Engineer: The target is a DUF721 domain-containing protein from Betaproteobacteria, with this sequence: MTPPPKQQAHTRPLSEALGANAMLGNLLERLRESEARLRCVRQVLPPAMRAHVRGGVLDEEGWNLLVPNSAVAAKLRQCLPLIEQVLLEDGWRRVALRVKVQAPER

The starting design is an 87-residue minibinder: SEALEILESIKKELAKGNHEKMMKLLDKLREELKKNPYSPEVLLKVLKILAKIAKKIAKNFSAVEAVEALIKIAEIFDVIDEKIKQQ

How does it sit on the target?

Analyst: Every structure and outcome here is computed, so treat each as a plausible estimate rather than a measurement. The binder's third and fourth helices lie against a helical stretch of the target that presents Met23, Leu24, Leu27, Leu28 and Leu31. The binder's connecting loop and its neighbours reach the target's strand residues Arg54 and Gly55, along with Gln102 and Glu105 in its tail.

Engineer: With the start as the running best, is the A63V variant worse at binding?

Analyst: Yes, it is predicted to be far worse. Binder Ala63, at the start of helix 4, rests against target Leu31 and makes a backbone hydrogen bond to target Gly55. With valine, no reliable pose emerges. The branched side chain probably lacks room where the backbones come so close.

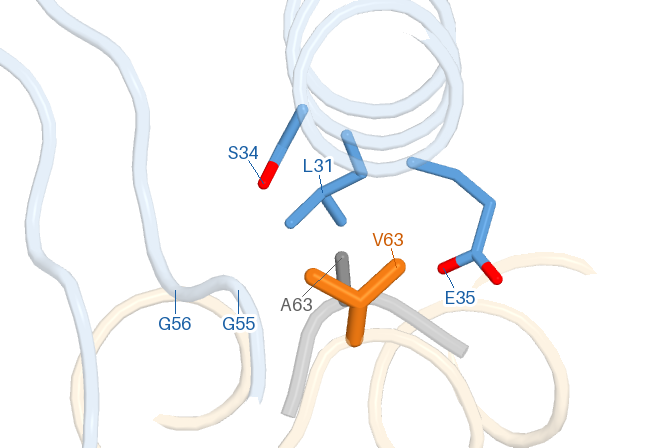
A63V, with the old side chain gray, the new one orange, and target residues including Leu31, Glu35 and Gly55 blue. Each close-up shows one of several predicted models, with close polar atoms joined by dashes; only those that persist from model to model count as bonds in the text.

Engineer: Is it true, as my colleague thinks, that A66R binds more poorly than the running best?

Analyst: Yes, much more poorly in the prediction. Binder Ala66 also meets target Leu31 from helix 4, and the arginine variant cannot be placed with confidence. A long, charged side chain seems ill suited to this snug, nonpolar contact.

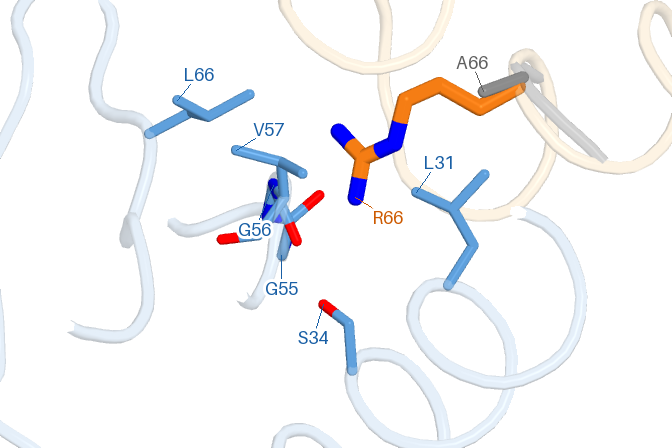
A66R laid onto the earlier design's pose, with target Leu31, Ser34, Val57 and Leu66.

Engineer: What would you anticipate from A63G?

Analyst: A large decline in predicted binding, with no dependable pose. Glycine could still hydrogen-bond to target Gly55, but it lacks the methyl that meets target Leu31 and may loosen the helix. Being small is apparently not enough.

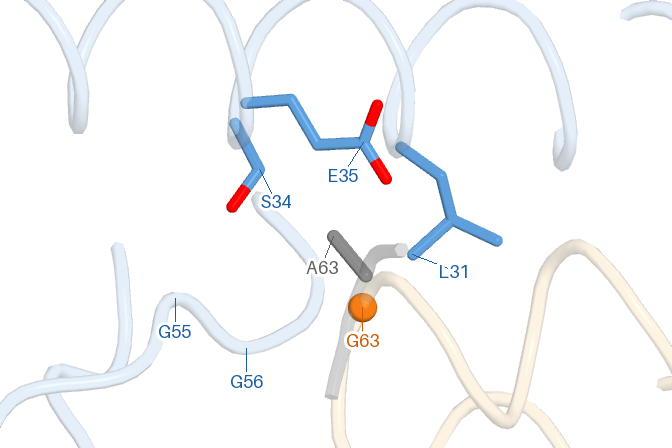
A63G beside target Leu31, Ser34 and Gly55.

Engineer: Relative to the running best, is G17Y with A58L tighter or looser?

Analyst: Far looser, as modelled. Binder Gly17, in a loop, only grazes target Arg106, while Ala58 in helix 3 sits against target Leu31. With both enlarged, the binder's placement becomes uncertain. Crowding is plausible, but neither substitution can be blamed alone.

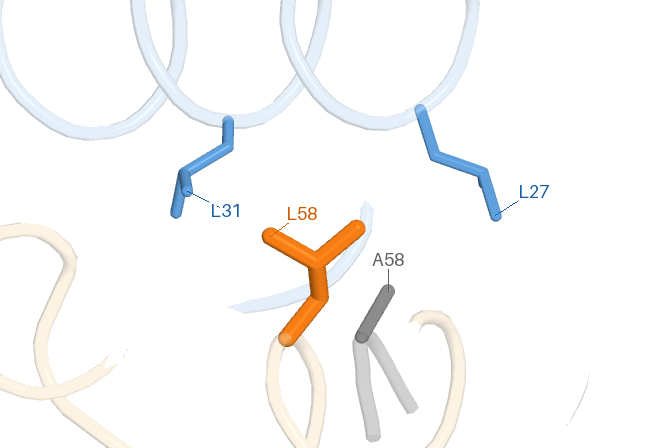
A58L with target Leu27 and Leu31.

Engineer: Is H19F worse at binding than the running best?

Analyst: No, it is predicted to be equivalent. In binder helix 2, His19 brushes target Arg106, and phenylalanine brushes target Glu105 instead. Elsewhere, binder Leu70 gains contact with target Leu31, while binder Ser62 loses a hydrogen bond to Glu105. Neither ring seems to contribute much, and histidine stays.

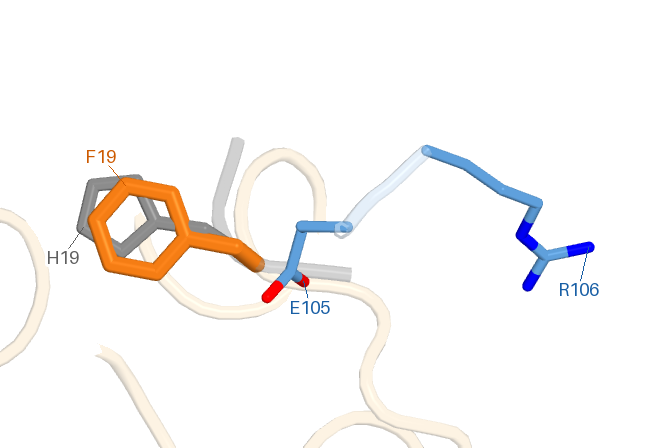
H19F near target Glu105 and Arg106.

Engineer: My colleague expects K59N to bind more poorly. Do you agree?

Analyst: Yes, the computed loss is large. Binder Lys59, late in helix 3, hardly reaches target Gln102, yet asparagine leaves no convincing pose. The contacts do not explain this, though asparagine's weaker preference for helices may matter.

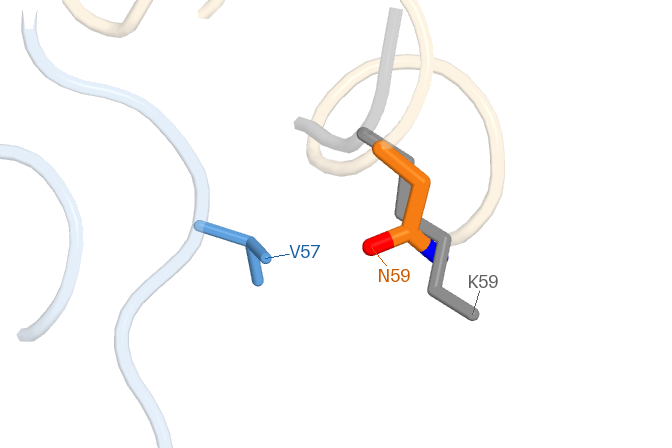
K59N with target Val57.

Engineer: What outcome would you expect from N60R together with A63L?

Analyst: A steep predicted decline. Binder Asn60, ending helix 3, has a backbone hydrogen bond to target Gln102, and Ala63 fits by target Leu31 and Gly55. The variant has no trustworthy pose. Excess bulk at 63 would echo the valine result, but the arginine's share is unknown.

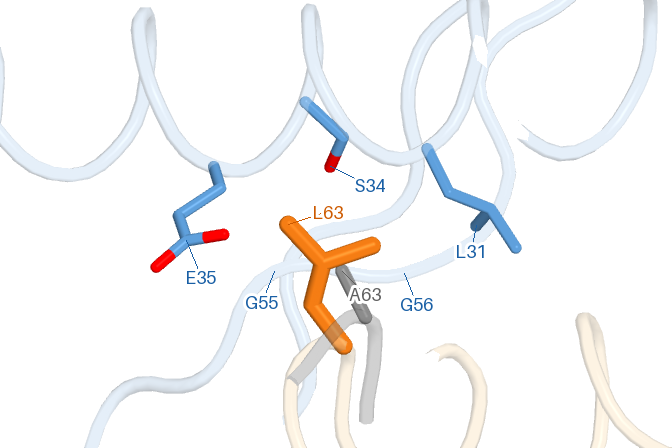
A63L beside target Leu31, Glu35 and Gly55.

Engineer: Is V64E a tighter or a looser binder than the running best?

Analyst: Tighter, by prediction, and it becomes the running best. Binder Val64 touches target Glu35 and makes a backbone hydrogen bond to it, whereas glutamate only skims it. Binder Val67 and Leu70 gain contacts with target Arg32 and Leu31 respectively, and Ser62 loses a hydrogen bond to target Glu105. Two glutamates should not attract, so the benefit may come from removing a beta-branched residue from the first turn of helix 4.

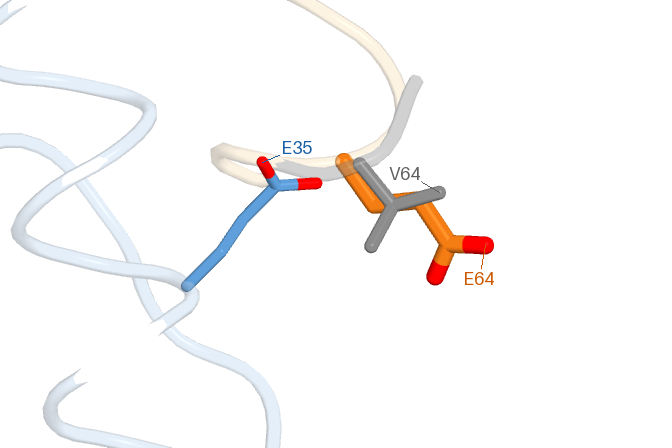
V64E next to target Glu35.

Engineer: Does adding A74K make binding worse?

Analyst: No, it is predicted to be far better, and it is carried forward. Binder Ala74 in helix 4 scarcely reaches target Leu24, while lysine lies against it, although binder Ala58 loses contact with target Leu27. Lysine's long hydrocarbon stem probably covers the leucine while its charged tip stays in water.

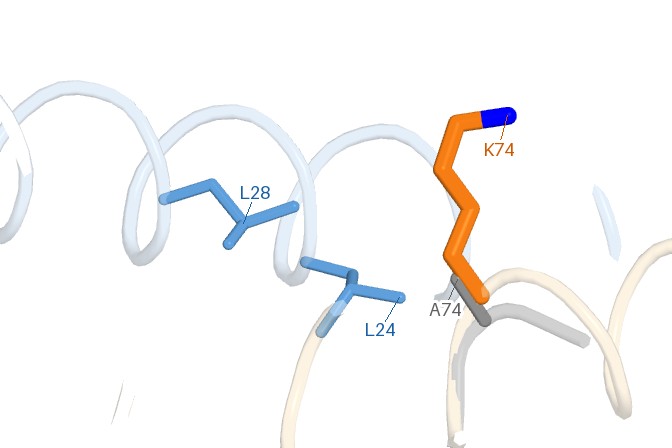
A74K with target Leu24 and Leu28.

Engineer: Is my colleague right that K55P binds more poorly than the running best?

Analyst: Yes, modelled binding is weaker. Binder Lys55 contacts target Met23. Proline keeps that contact and adds target Leu27, but binder Asp81 loses a hydrogen bond to target Asn21. Proline lacks the backbone hydrogen a helix relies on, so strain in helix 3 likely outweighs the added contact.

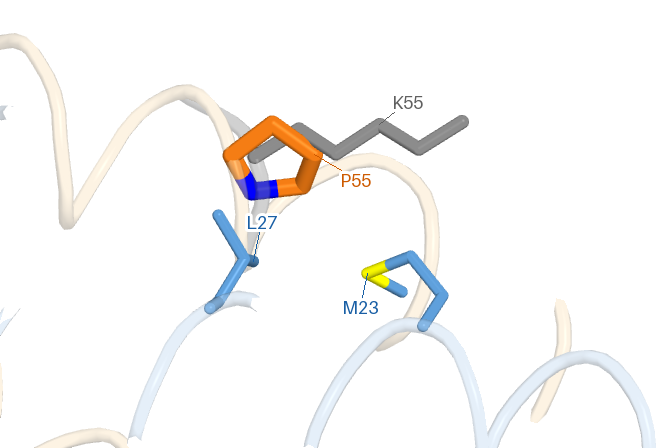
K55P beside target Met23 and Leu27.

Engineer: What would you anticipate for K48R?

Analyst: Essentially no change in predicted binding. Binder Lys48, in helix 3, forms a salt bridge with target Glu16. Arginine preserves it and adds some packing there. Either positive side chain appears to serve, and lysine remains.

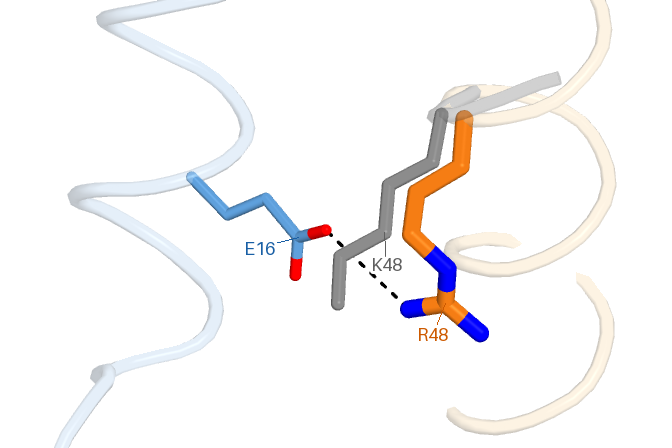
K48R with target Glu16.

Engineer: Is the variant with E65A and V67I tighter or looser than the running best?

Analyst: Tighter, as computed, and both helix 4 substitutions are kept. Binder Glu65 has a salt bridge with target Arg54 but lies near the like charge of target Glu105. Alanine gives up both and rests against Glu105. Binder Ile67 retains valine's contacts with target Leu31 and Arg32 and adds Leu28. Binder Lys16 and Glu20 also gain backbone hydrogen bonds to target Arg106, and Ala58 regains target Leu27. Less repulsion and fuller packing could each help, but their effects cannot be separated.

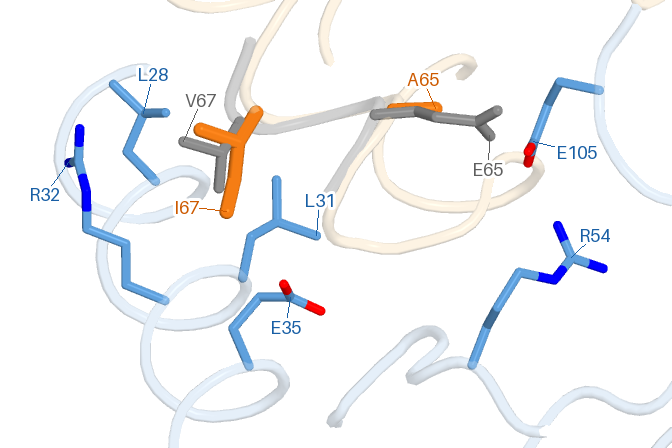
V67I and E65A with target Leu28, Leu31, Arg32, Arg54 and Glu105.

Engineer: Is F77I worse at binding than that design?

Analyst: No, the two are predicted to be comparable, so phenylalanine stays. From binder helix 4, Phe77 covers target Ala20, Asn21 and Leu24, which isoleucine only brushes. Binder Lys48 loses its salt bridge, but Leu47 gains contact with target Glu16, and binder Ile84 and Gln87 reach target His10. Those gains may offset the losses.

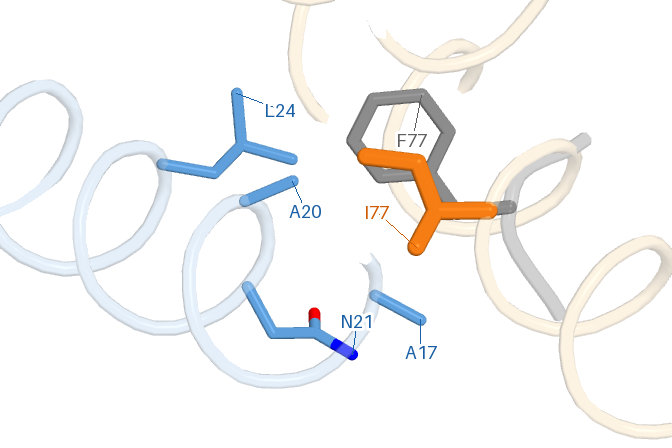
F77I near target Ala17, Ala20, Asn21 and Leu24.

Engineer: My colleague thinks K48Y with A54F binds more poorly. What is your opinion?

Analyst: The prediction agrees, by a wide margin. In binder helix 3, Tyr48 gives up the salt bridge to target Glu16 and finds no lasting partner. Ala54 lightly touches target Leu24 and Leu27, whereas phenylalanine presses on both and on Met23. Meanwhile binder Lys55 loses target Met23, and binder Ile73 loses target Leu24. The ring may wedge the surfaces apart, though either substitution could be responsible.

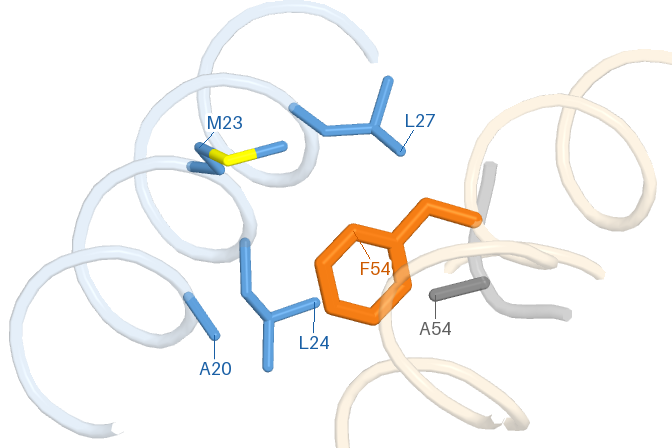
A54F with target Ala20, Met23, Leu24 and Leu27.

Engineer: What would you expect D81E to do?

Analyst: It leaves modelled binding about the same and is not kept. Binder Asp81, late in helix 4, just reaches target Ala17 and Asn21. The longer glutamate hydrogen-bonds to Asn21, as binder Lys74 now does, and binder Ile84 meets target Leu14. Such hydrogen bonds may gain little because they replace bonds to water.

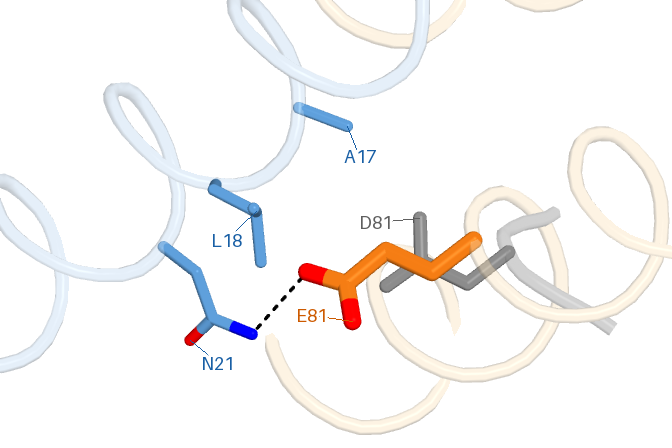
D81E near target Ala17, Leu18 and Asn21.

Engineer: Relative to the running best, is E64L tighter or looser?

Analyst: Neither, as predicted affinity is about equal, and glutamate stays. Binder Glu64 sits near the like charge of target Glu35, which leucine merely grazes. Charge therefore seems unimportant here. Both residues suit a helix better than valine, which fits the earlier reading of V64E.

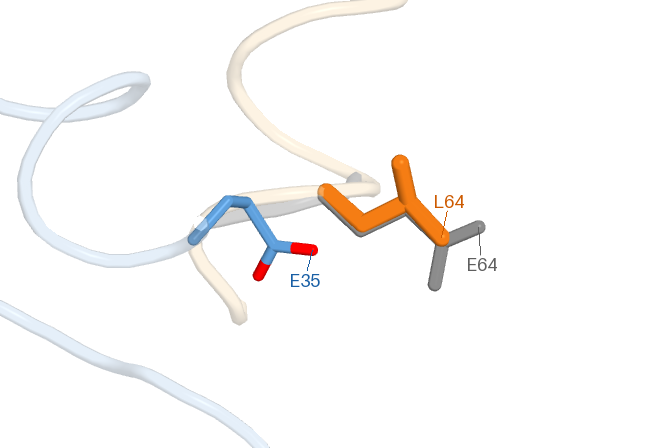
E64L next to target Glu35.

Engineer: Is the S62M variant worse at binding?

Analyst: Yes, far worse in the prediction. Binder Ser62, in the loop before helix 4, touches target Arg54 and hydrogen-bonds to target Glu105 through both backbone and side chain. Methionine still contacts both residues but forfeits the side-chain bond. Binder His19 and Ala65 also lose Glu105, and Glu20 loses its backbone bond to target Arg106. The small hydroxyl group probably helps seat the target's tail.

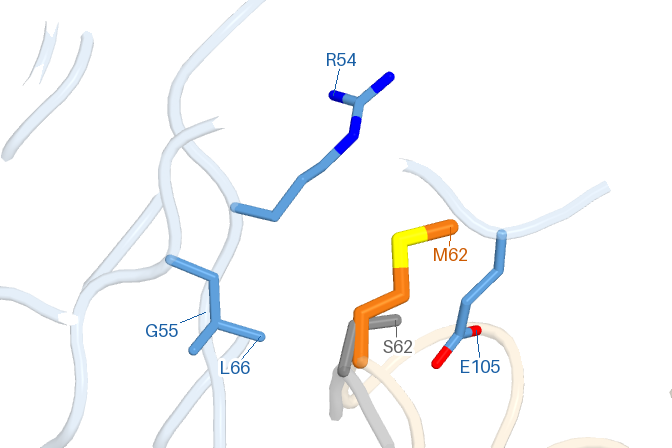
S62M with target Arg54, Gly55, Leu66 and Glu105.

Engineer: Does A63R bind more poorly than the running best, as my colleague suspects?

Analyst: Yes, it is expected to bind much more poorly. Binder Ala63 now nestles against target Leu31 and Glu35 while bonding to Gly55. Arginine might in principle pair with Glu35, but no credible pose results, again suggesting too little room.

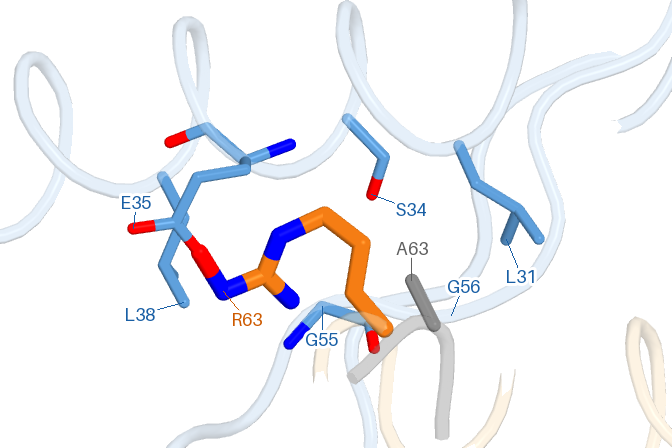
A63R beside target Leu31, Glu35, Leu38 and Gly55.

Engineer: What outcome would you anticipate for F61N?

Analyst: Essentially no computed change, so it is not adopted. Phe61 in the binder's loop lies against target Glu105, and asparagine does too. That contact apparently needs no aromatic ring.

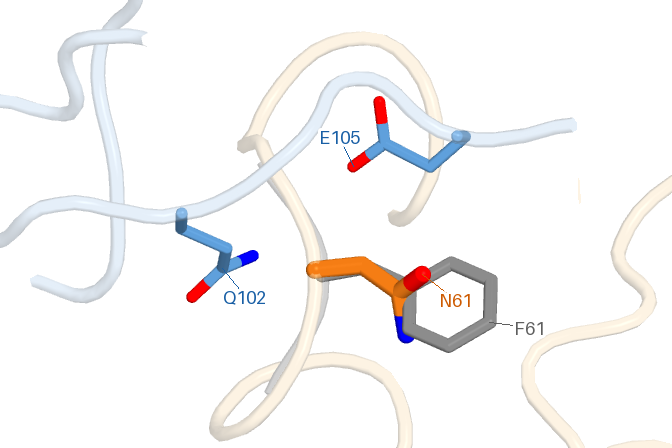
F61N with target Gln102 and Glu105.

Engineer: Which design is best overall?

Analyst: The one carrying V64E, E65A, V67I and A74K, which is predicted to bind far better than the start and has a confidently modelled interface. Its sequence is: SEALEILESIKKELAKGNHEKMMKLLDKLREELKKNPYSPEVLLKVLKILAKIAKKIAKNFSAEAAIEALIKIKEIFDVIDEKIKQQ

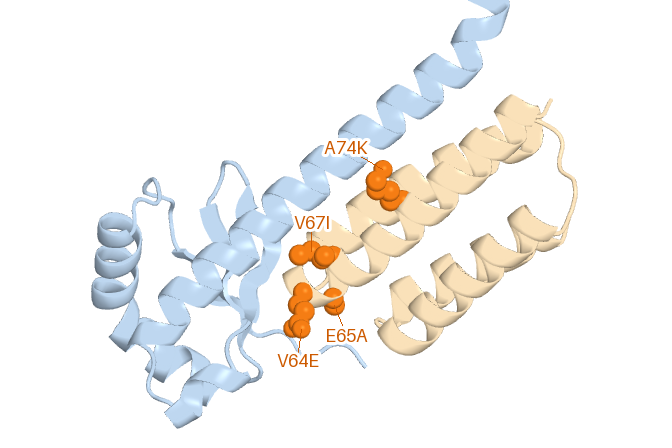
The whole final complex, with the target pale blue, the binder pale orange and the side chains that differ from the start as orange spheres.

Engineer: What does this target want from a binder?

Analyst: The predictions favor nonpolar cover for the target's Leu24, Leu27, Leu28 and Leu31. The binder supplies it through Ala58, Ala63, Ala66, Ile67, Leu70, Ile73 and Phe77, and gains markedly from Lys74, which is long enough to lie against Leu24.

Near the target's strand, they favor small binder residues: serine at 62 to hydrogen-bond with target Glu105, and alanine at 63 and 66. Position 63 accepts neither glycine nor the larger residues tried. Alanine at 65 is favored in combination with isoleucine at 67. There is more freedom at binder positions 19, 61, 77 and 81, while 64 takes glutamate or leucine, and 48 takes lysine or arginine opposite target Glu16.

The predictions argue against bulk at 62, 63 and 66, against proline at 55 or asparagine at 59 in helix 3, and against the pairs G17Y with A58L and K48Y with A54F. Added contacts seem to help only when the binder's helices and close fit are preserved.